The target was a PIN domain-containing protein from Microthrixaceae.

Target sequence: MRLLVDTHVWLWWLAGEPLSKKAADLVADPVNEVWLSSASVWEAAIKASLGKLDVPEGALDASLGFDELAIRWAHAEAVKELPLHHRDPFDRMIIAQAQVESMTIVTRDHQFDAYEVQLVAA

Starting minibinder: SSEEVKRLEKRLIIIIRLIKNLIKKIERDLKKNGTDEIAEEDKEQLEELLSKLKVTAELYIEALEEAQ

A model of the two together, with the target as the first chain:
Amino acid sequence: MRLLVDTHVWLWWLAGEPLSKKAADLVADPVNEVWLSSASVWEAAIKASLGKLDVPEGALDASLGFDELAIRWAHAEAVKELPLHHRDPFDRMIIAQAQVESMTIVTRDHQFDAYEVQLVAA
Amino acid sequence: SSEEVKRLEKRLIIIIRLIKNLIKKIERDLKKNGTDEIAEEDKEQLEELLSKLKVTAELYIEALEEAQ
Repeated sequence: MRLLVDTHVWLWWLAGEPLSKKAADLVADPVNEVWLSSASVWEAAIKASLGKLDVPEGALDASLGFDELAIRWAHAEAVKELPLHHRDPFDRMIIAQAQVESMTIVTRDHQFDAYEVQLVAA
Repeated sequence: SSEEVKRLEKRLIIIIRLIKNLIKKIERDLKKNGTDEIAEEDKEQLEELLSKLKVTAELYIEALEEAQ
């Protein structure tokens, strides 16, 4: 499977929160790919600059296990085809990337159910 | 291959973090409950993660030797 971790799950991961057993088993299996979007890193950077997020010690090392998913023109263009369920541009980018790249999103956000994308409950 | 070595290294980093986060949860639960009794499901998950760490480390060592 090609797994794309959403921003909130990634931040909880950095904060020391466990995943669900199912999500933990999937990300631990070396057969699977585990990706983190540049959109998530960008969102976190904005929140940190506003004083709304503290990045935990060791965050760099914990993030080295993820493959970086860059934002490409195909991803950005695909956002226009998404239904208008969300206003959050970072979540919309993650959904568009998952559709274009045929990835499964690891999330606890029930709002992602509204889109045509595969999900795993974190 | 060099790609296999990198893939397994990234997986070891993930597994180590999963174990660390589970241990933190166990410590919080023990403090909250005022007991040294670990939940059975957490013991089982920790054992599974430790086993997966060992298997993945063995695969990593094999991949390193093959890349020589």

All structures here were computed rather than measured, so read every effect on binding as a prediction.

The complex formed by the target and a mutant bearing leucine in place of Arg7, tyrosine in place of Ile14, serine in place of Asn21 and alanine in place of Gln45 was predicted to be far looser than with the starting design. No reliable pose emerged. On the binder's first helix, Ile14 had nestled among the target's Trp13, Val27, Val34, Gly65 and Phe66, where tyrosine may have been too bulky. Arg7 and Asn21 had both hydrogen-bonded to target backbone.

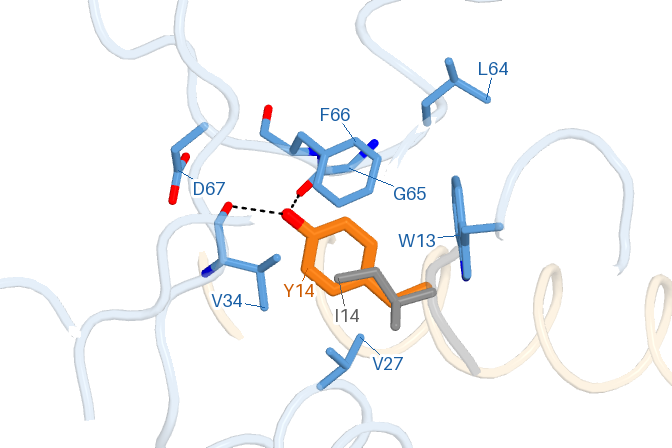
Tyrosine (orange) in place of Ile14 (gray), with the target's Trp13, Val27, Val34 and Phe66 in blue. Here and below, any dashes link polar atoms that lie close in one sampled model; only those that persist from model to model count as bonds in the text.

The effect of glutamine in place of Arg17, tyrosine in place of Lys25 and alanine in place of Asp29, all on the first helix, was predicted to be much weaker binding. Arg17 had hydrogen-bonded to the backbone of the target's Trp13 and Leu14, whereas glutamine only rested against Trp13. Tyrosine kept lysine's contact with the target's Pro18, and position 29 stayed out of contact. The binder's Arg7 also lost its hydrogen bond, and its Glu48 a salt bridge.

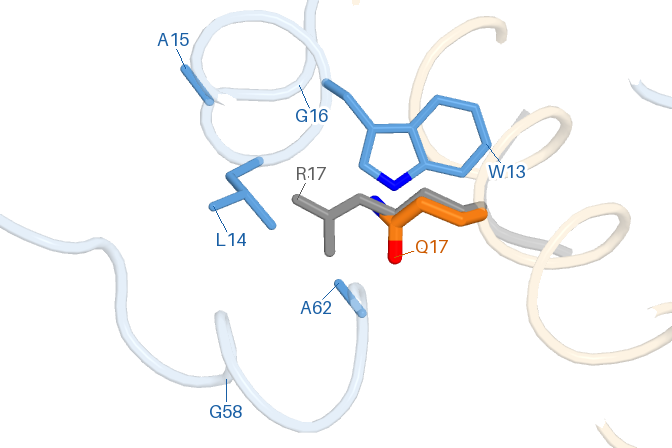
Glutamine in place of Arg17, near the target's Trp13, Leu14 and Ala62.

Once phenylalanine was put in place of Leu8, leucine in place of Arg11, aspartate in place of Asn21 and aspartate in place of Glu48, the binder was expected to grip far more loosely than the starting design. The model could not place it with confidence. Arg11, on the first helix, had donated hydrogen bonds to the backbone of the target's Val27, Asp29 and Asn32. Leucine's side chain cannot do that, and aspartate likewise lacks the donor that Asn21 had offered.

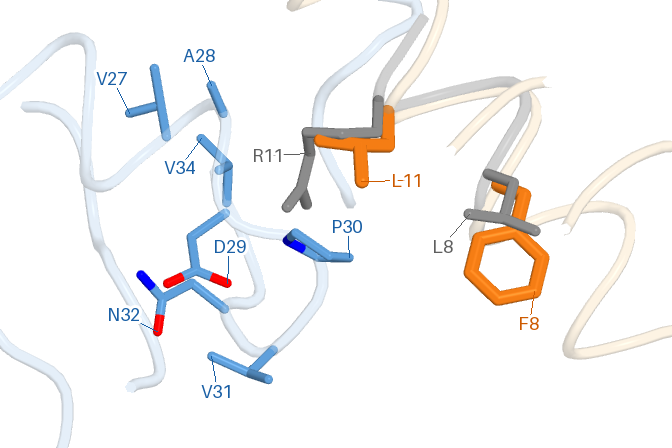
Leucine in place of Arg11 and phenylalanine in place of Leu8, near the target's Val27, Asp29, Pro30 and Asn32.

With tryptophan installed in place of Arg7, histidine in place of Arg11 and valine in place of Ile15, the mutant was predicted to be a much inferior binder. Tryptophan kept the hydrogen bond to the target's Pro30 backbone, and valine still met its Ala28. Histidine, however, bonded only to the target's Asn32, perhaps being too short to reach Val27 and Asp29 as well.

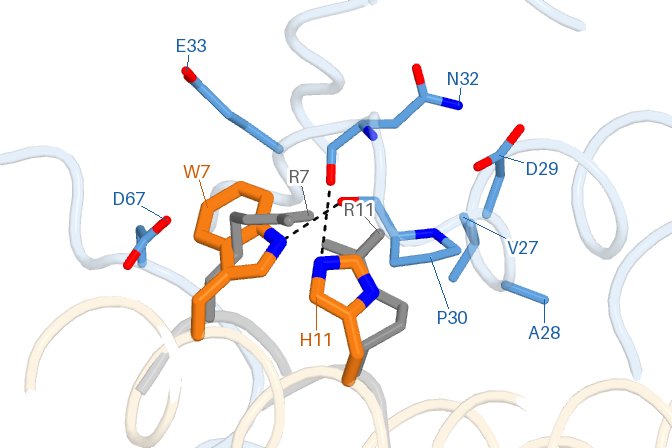
Histidine in place of Arg11 and tryptophan in place of Arg7, beside the target's Pro30, Asn32 and Glu33.

The modelled complex with a mutant bearing lysine in place of Arg11, glutamine in place of Arg17, serine in place of Glu48 and alanine in place of Lys52 was tighter than with the starting design. Lysine preserved all of Arg11's backbone bonds. On the second helix, Glu48 had paired with the target's Lys21 but sat close to its negatively charged Asp25. Serine hydrogen-bonded to Asp25 instead, plausibly turning repulsion into attraction. Alanine gave up most of Lys52's contact with the target's Ala28.

Gln17 again lacked arginine's hydrogen bonds, suggesting that their loss alone had not sunk the earlier mutant. All four substitutions were carried forward in the best design so far.

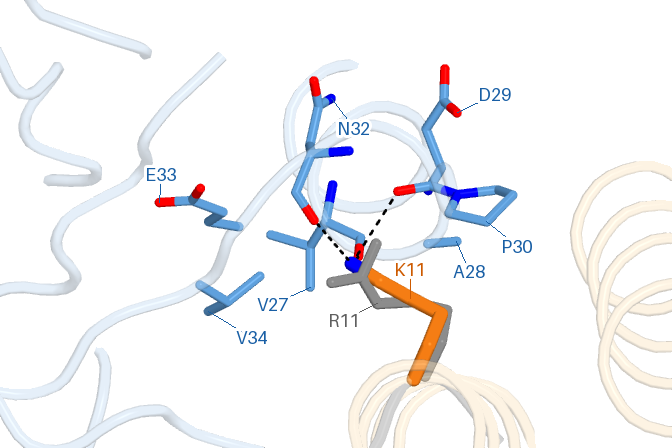
Lysine in place of Arg11, beside the target's Val27, Asp29 and Asn32.

The computed effect of leucine in place of Lys11, glutamine in place of Leu18, isoleucine in place of Lys24 and serine in place of Ala52 was a large drop in binding. Leucine at 11 made none of lysine's hydrogen bonds. Leu18, midway along the first helix, had covered the target's Trp13, Leu19, Ala24, Val27 and Ala28. Polar glutamine seemed a poor match for that greasy patch and touched only Ala24. The other two positions had little contact to lose.

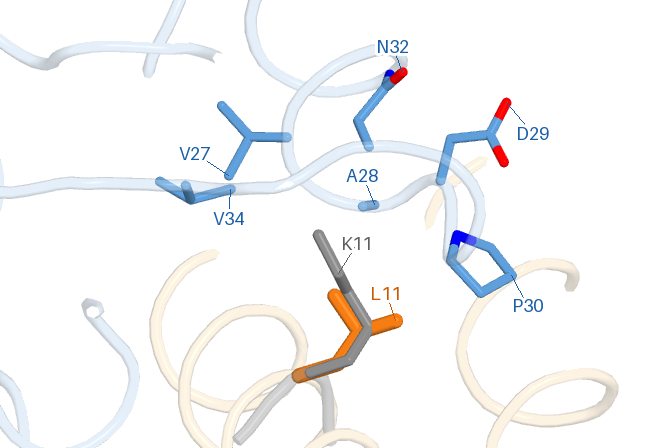
Leucine in place of Lys11, near the target's Val27, Ala28, Pro30 and Asn32.

Given leucine in place of Ile15, aspartate in place of Glu44 and tyrosine in place of Gln45, the binder was expected to hold on far more loosely than the best design so far. Local contacts explained little: leucine still met the target's Ala28, and tyrosine kept a hydrogen bond to its Leu19 backbone while shifting from Lys21 to Ala24. Elsewhere on the second helix, the binder's Ser48 and Leu59 lost their target contacts.

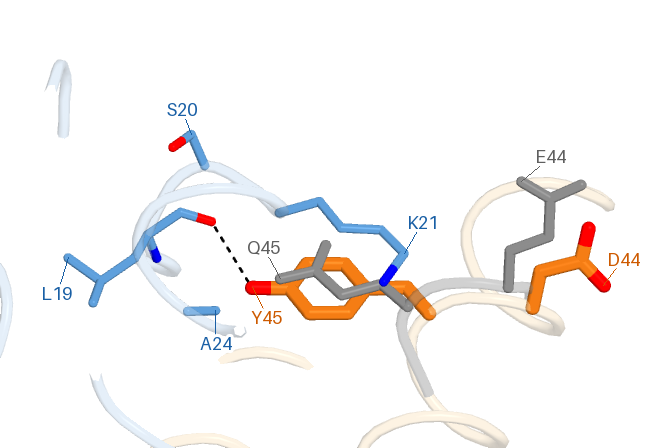
Tyrosine in place of Gln45 and aspartate in place of Glu44, near the target's Leu19, Lys21 and Ala24.

With leucine installed in place of Ile14, isoleucine in place of Leu22 and histidine in place of Gln45, the mutant was predicted to be a superior binder. Leucine touched the same hydrophobic pocket as isoleucine, possibly with a better fit, while position 22 still only grazed the target's Pro18. Histidine gave up the bond to the target's Leu19 but lay against its Lys21 and Ala24, and the binder's Leu49 now reached Ala24 too. No single substitution could be credited, and all three entered the best design so far.

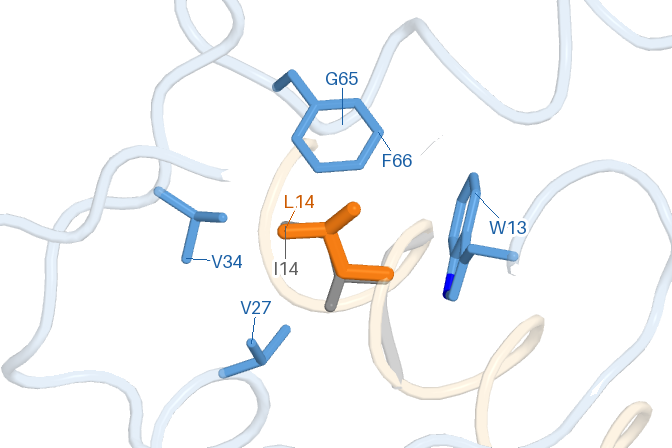
Leucine in place of Ile14, among the target's Trp13, Val27, Val34, Gly65 and Phe66.

The complex with a mutant bearing glutamine in place of Leu8, histidine in place of Leu14 and threonine in place of Ile15 was expected to be far looser than with the best design so far. Histidine kept leucine's neighbors and even added hydrogen bonds to the backbone of the target's Gly65 and Phe66. These may not have repaid the cost of burying a polar ring. Threonine, meanwhile, nearly lost contact with the target's Ala28, and position 8 remained marginal.

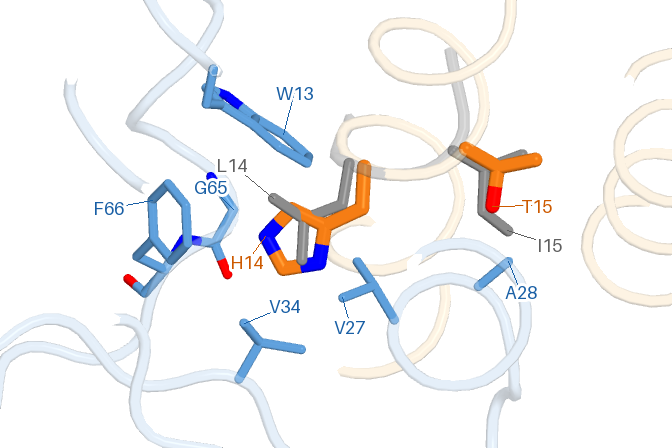
Histidine in place of Leu14 and threonine in place of Ile15, near the target's Trp13, Ala28, Gly65 and Phe66.

The effect of arginine in place of Lys11, isoleucine in place of Leu14, glutamine in place of His45 and phenylalanine in place of Leu50 was predicted to be weaker binding. The first three restored starting residues, and the fourth made no lasting contact. Arginine matched lysine's bonds, but isoleucine now missed the target's Trp13, and the binder's Leu49 and Leu59 came away from the target. Thinner hydrophobic packing was a plausible cause.

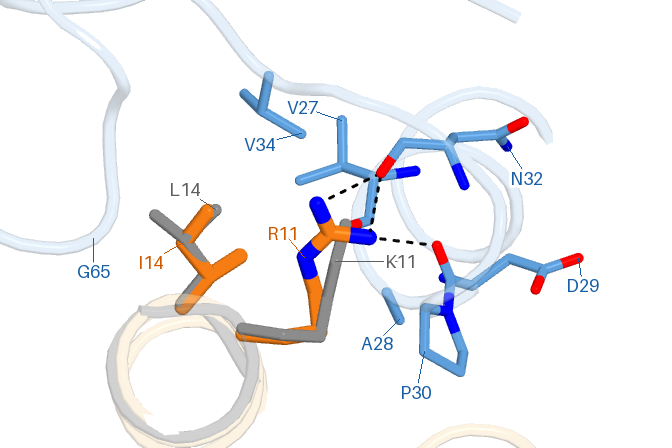
Arginine in place of Lys11 and isoleucine in place of Leu14, near the target's Val27, Asp29, Asn32 and Val34.

Once tyrosine stood in place of Ile15, leucine in place of Lys24 and asparagine in place of Glu44, the binder's expected grip was far looser than that of the best design so far. Tyrosine added a hydrogen bond to the target's Ala28 backbone, but the binder's Lys11 and Leu18 both lost some packing. The large ring may have pushed the first helix out of position. Positions 24 and 44 had been peripheral.

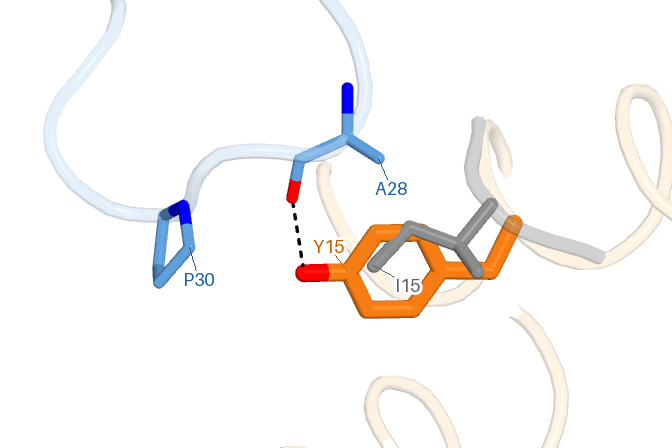
Tyrosine in place of Ile15, beside the target's Ala28 and Pro30.

With arginine in place of Lys10, alanine in place of Ile13 and valine in place of Leu14, the mutant was modelled as an inferior binder. Arginine maintained the salt bridge to the target's Asp67. Alanine lost isoleucine's contacts with the target's Leu64 and Gly65, and valine no longer reached its Trp13, Val27 or Val34. The smaller side chains probably left this part of the interface underfilled.

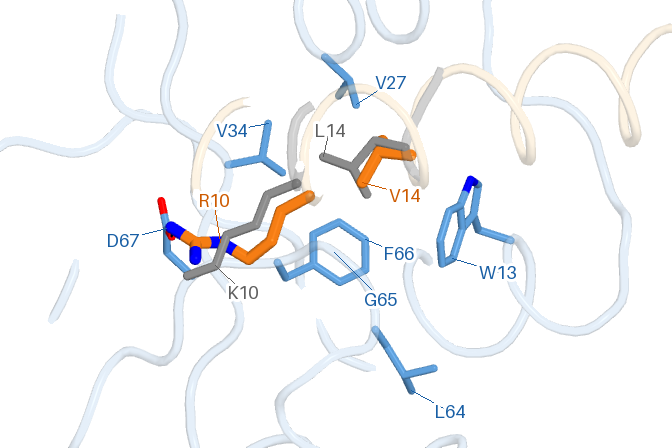
Valine in place of Leu14 and arginine in place of Lys10, near the target's Trp13, Val34, Phe66 and Asp67.

The complex with a mutant bearing aspartate in place of Leu14, arginine in place of Gln17 and proline in place of Leu18 was predicted to be far looser than with the best design so far. No dependable pose was found. Both leucines had lain against the target's Trp13 and Val27. Aspartate would bury a charge there, and proline tends to break a helix.

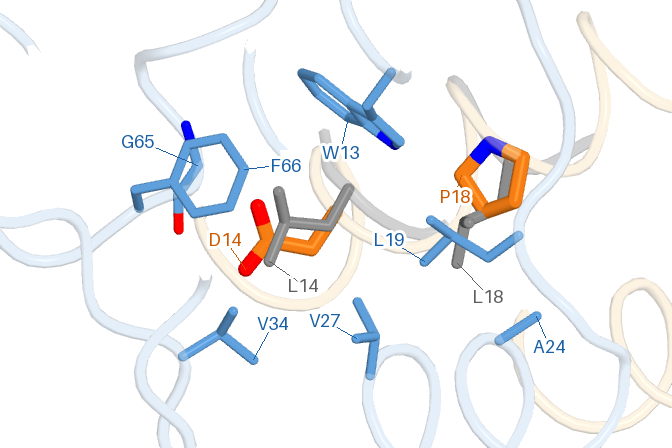
Aspartate in place of Leu14 and proline in place of Leu18, laid onto the earlier design's pose near the target's Trp13, Leu19 and Val27.

The effect of glutamate in place of Arg7, tyrosine in place of Lys10, leucine in place of Lys11 and asparagine in place of Ser48 was expected to be much weaker binding. Here too the pose was uncertain. The three positive residues on the first helix had bonded to the target's Asp67 and to backbone from Val27 to Asn32. Removing them together probably left that end of the helix unanchored.

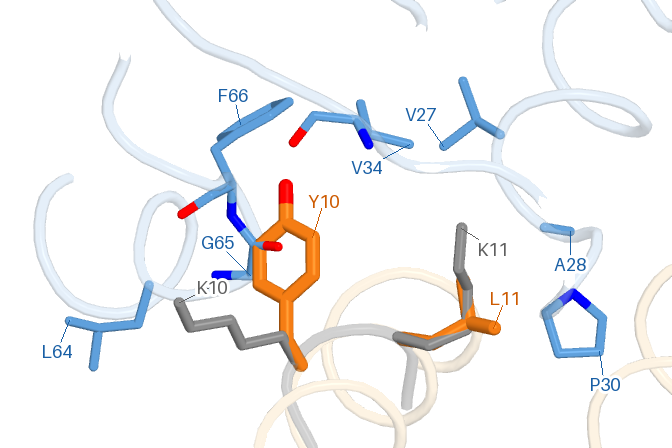
Leucine in place of Lys11 and tyrosine in place of Lys10, laid onto the earlier design's pose near the target's Val27, Pro30 and Gly65.

After receiving valine in place of Ile15, phenylalanine in place of Leu49 and valine in place of Leu59, the binder was expected to grip far more loosely than the best design so far. On the second helix, phenylalanine reached the target's Lys21 as well as Ala24, but Val59 fell short of its Pro30. Val15 still met the target's Ala28. Although new hydrogen bonds appeared elsewhere, the binder's Lys11 lost its packing, hinting at an unfavorable shift in pose.

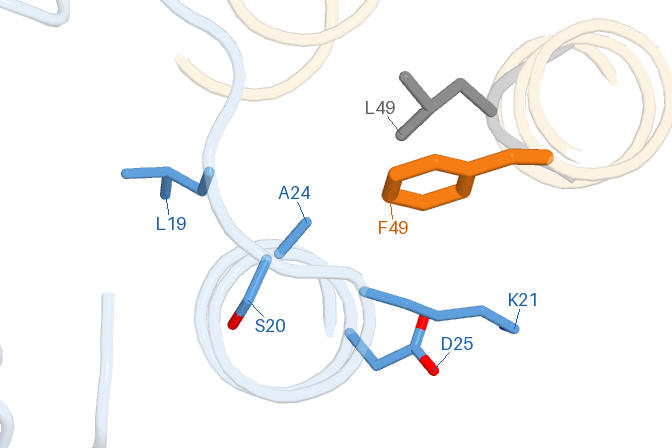
Phenylalanine in place of Leu49, with the old binder laid onto the new pose, near the target's Lys21, Ala24 and Asp25.

With phenylalanine installed in place of Asn21, threonine in place of Ile23 and glutamate in place of Ala57, the mutant was predicted to be a superior binder. Asn21 had hydrogen-bonded to the backbone of the target's Trp13 and Glu17. Phenylalanine instead spread across Trp13, Gly16, Glu17 and Pro18, and the binder's Gln17 gained a bond to the target's Ala62 backbone. The ring's broad packing was the likeliest explanation, although the other two substitutions, both out of contact, could have contributed. All three were kept in the best design so far.

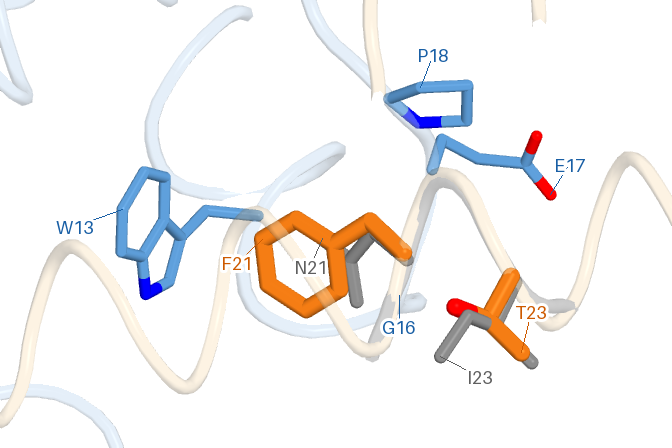
Phenylalanine in place of Asn21 and threonine in place of Ile23, with the target's Trp13, Gly16, Glu17 and Pro18.

The complex with a mutant bearing valine in place of Gln17, isoleucine in place of Leu18 and tryptophan in place of Leu49 was modelled as far looser than with the best design so far. Its pose could not be trusted. Valine could not supply Gln17's hydrogen bond, isoleucine's branching may have fitted Leu18's patch poorly, and tryptophan may have crowded the target's Ala24.

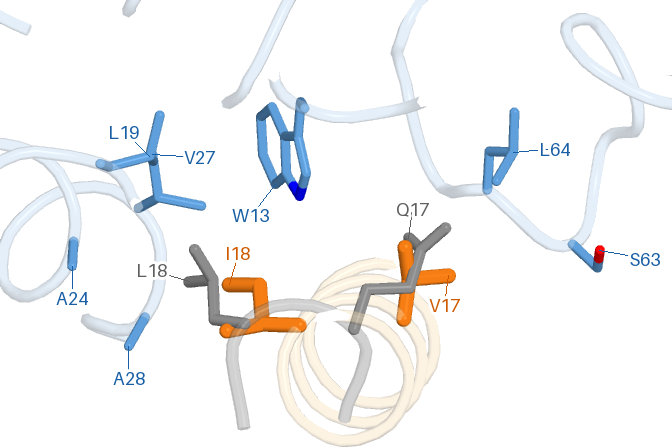
Isoleucine in place of Leu18 and valine in place of Gln17, near the target's Trp13, Leu19, Ala24 and Val27.

The effect of proline in place of Arg7, methionine in place of Leu14, valine in place of Phe21 and asparagine in place of Arg28 was predicted to be much weaker binding. Methionine retained leucine's contacts, so the trouble may have lain elsewhere on the first helix. Proline lost the bond to the target's Pro30, valine lost touch with its Trp13 and Glu17, and asparagine gave up Arg28's salt bridge to Glu17.

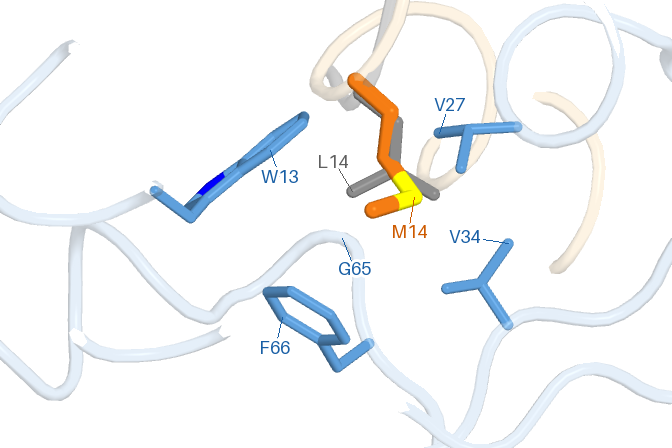
Methionine in place of Leu14, among the target's Trp13, Val27, Val34 and Phe66.

Once histidine was in place of Leu8, arginine in place of Lys11 and leucine in place of Ile15, the binder was expected to grip far more loosely than the best design so far. Histidine made no lasting contact, and arginine missed the target's Asp29, which it had reached in other designs. Leu15 still touched the target's Ala28, but the binder's Leu18 and Ala52 no longer did, suggesting a disturbed fit around that small residue.

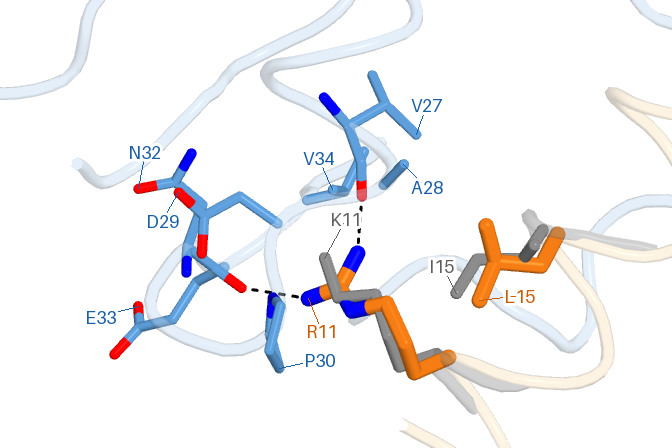
Arginine in place of Lys11 and leucine in place of Ile15, near the target's Val27, Ala28, Asp29 and Asn32.

The best design overall was the mutant that introduced Phe21, Thr23 and Glu57. It also carried Lys11, Leu14, Gln17, Ile22, His45, Ser48 and Ala52 from earlier mutants, and was predicted to bind far better than the starting design.

Final sequence: SSEEVKRLEKKLILIIQLIKFITKKIERDLKKNGTDEIAEEDKEHLESLLSALKVTEELYIEALEEAQ

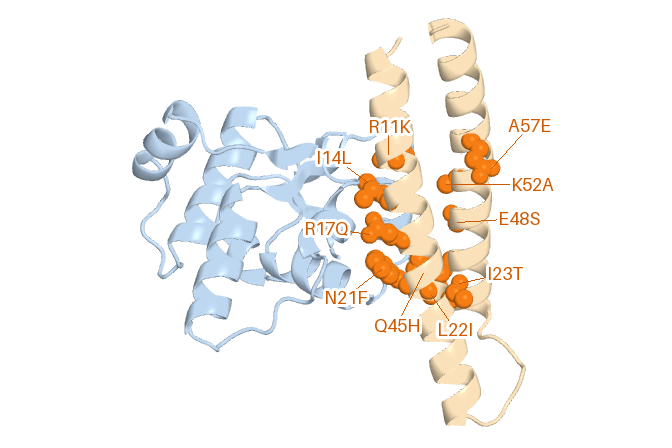
The final complex, with the target pale blue, the binder pale orange and side chains that differ from the start as orange spheres.

The predictions favored a hydrophobic stripe along the binder's first helix: leucine at 14 in the pocket by the target's Val27, Val34 and Phe66, isoleucine at 15 against Ala28, leucine at 18 over Trp13 and Leu19, and phenylalanine at 21 beside Pro18. Around it they favored long, positive side chains, with the binder's Arg7 and Lys11 bonding to target backbone and its Lys10 and Arg28 pairing with the target's Asp67 and Glu17. On the second helix, they preferred a small, neutral hydrogen-bonding residue at 48 facing the target's Asp25, with the binder's His45, Leu49 and Leu59 adding packing.

Since substitutions always came in groups, the warnings are inferences. The predictions argued against polar, undersized or bulky aromatic residues at binder position 14, any of the tested replacements for Ile15 or Leu18, short or nonpolar side chains at 11, and proline within the first helix.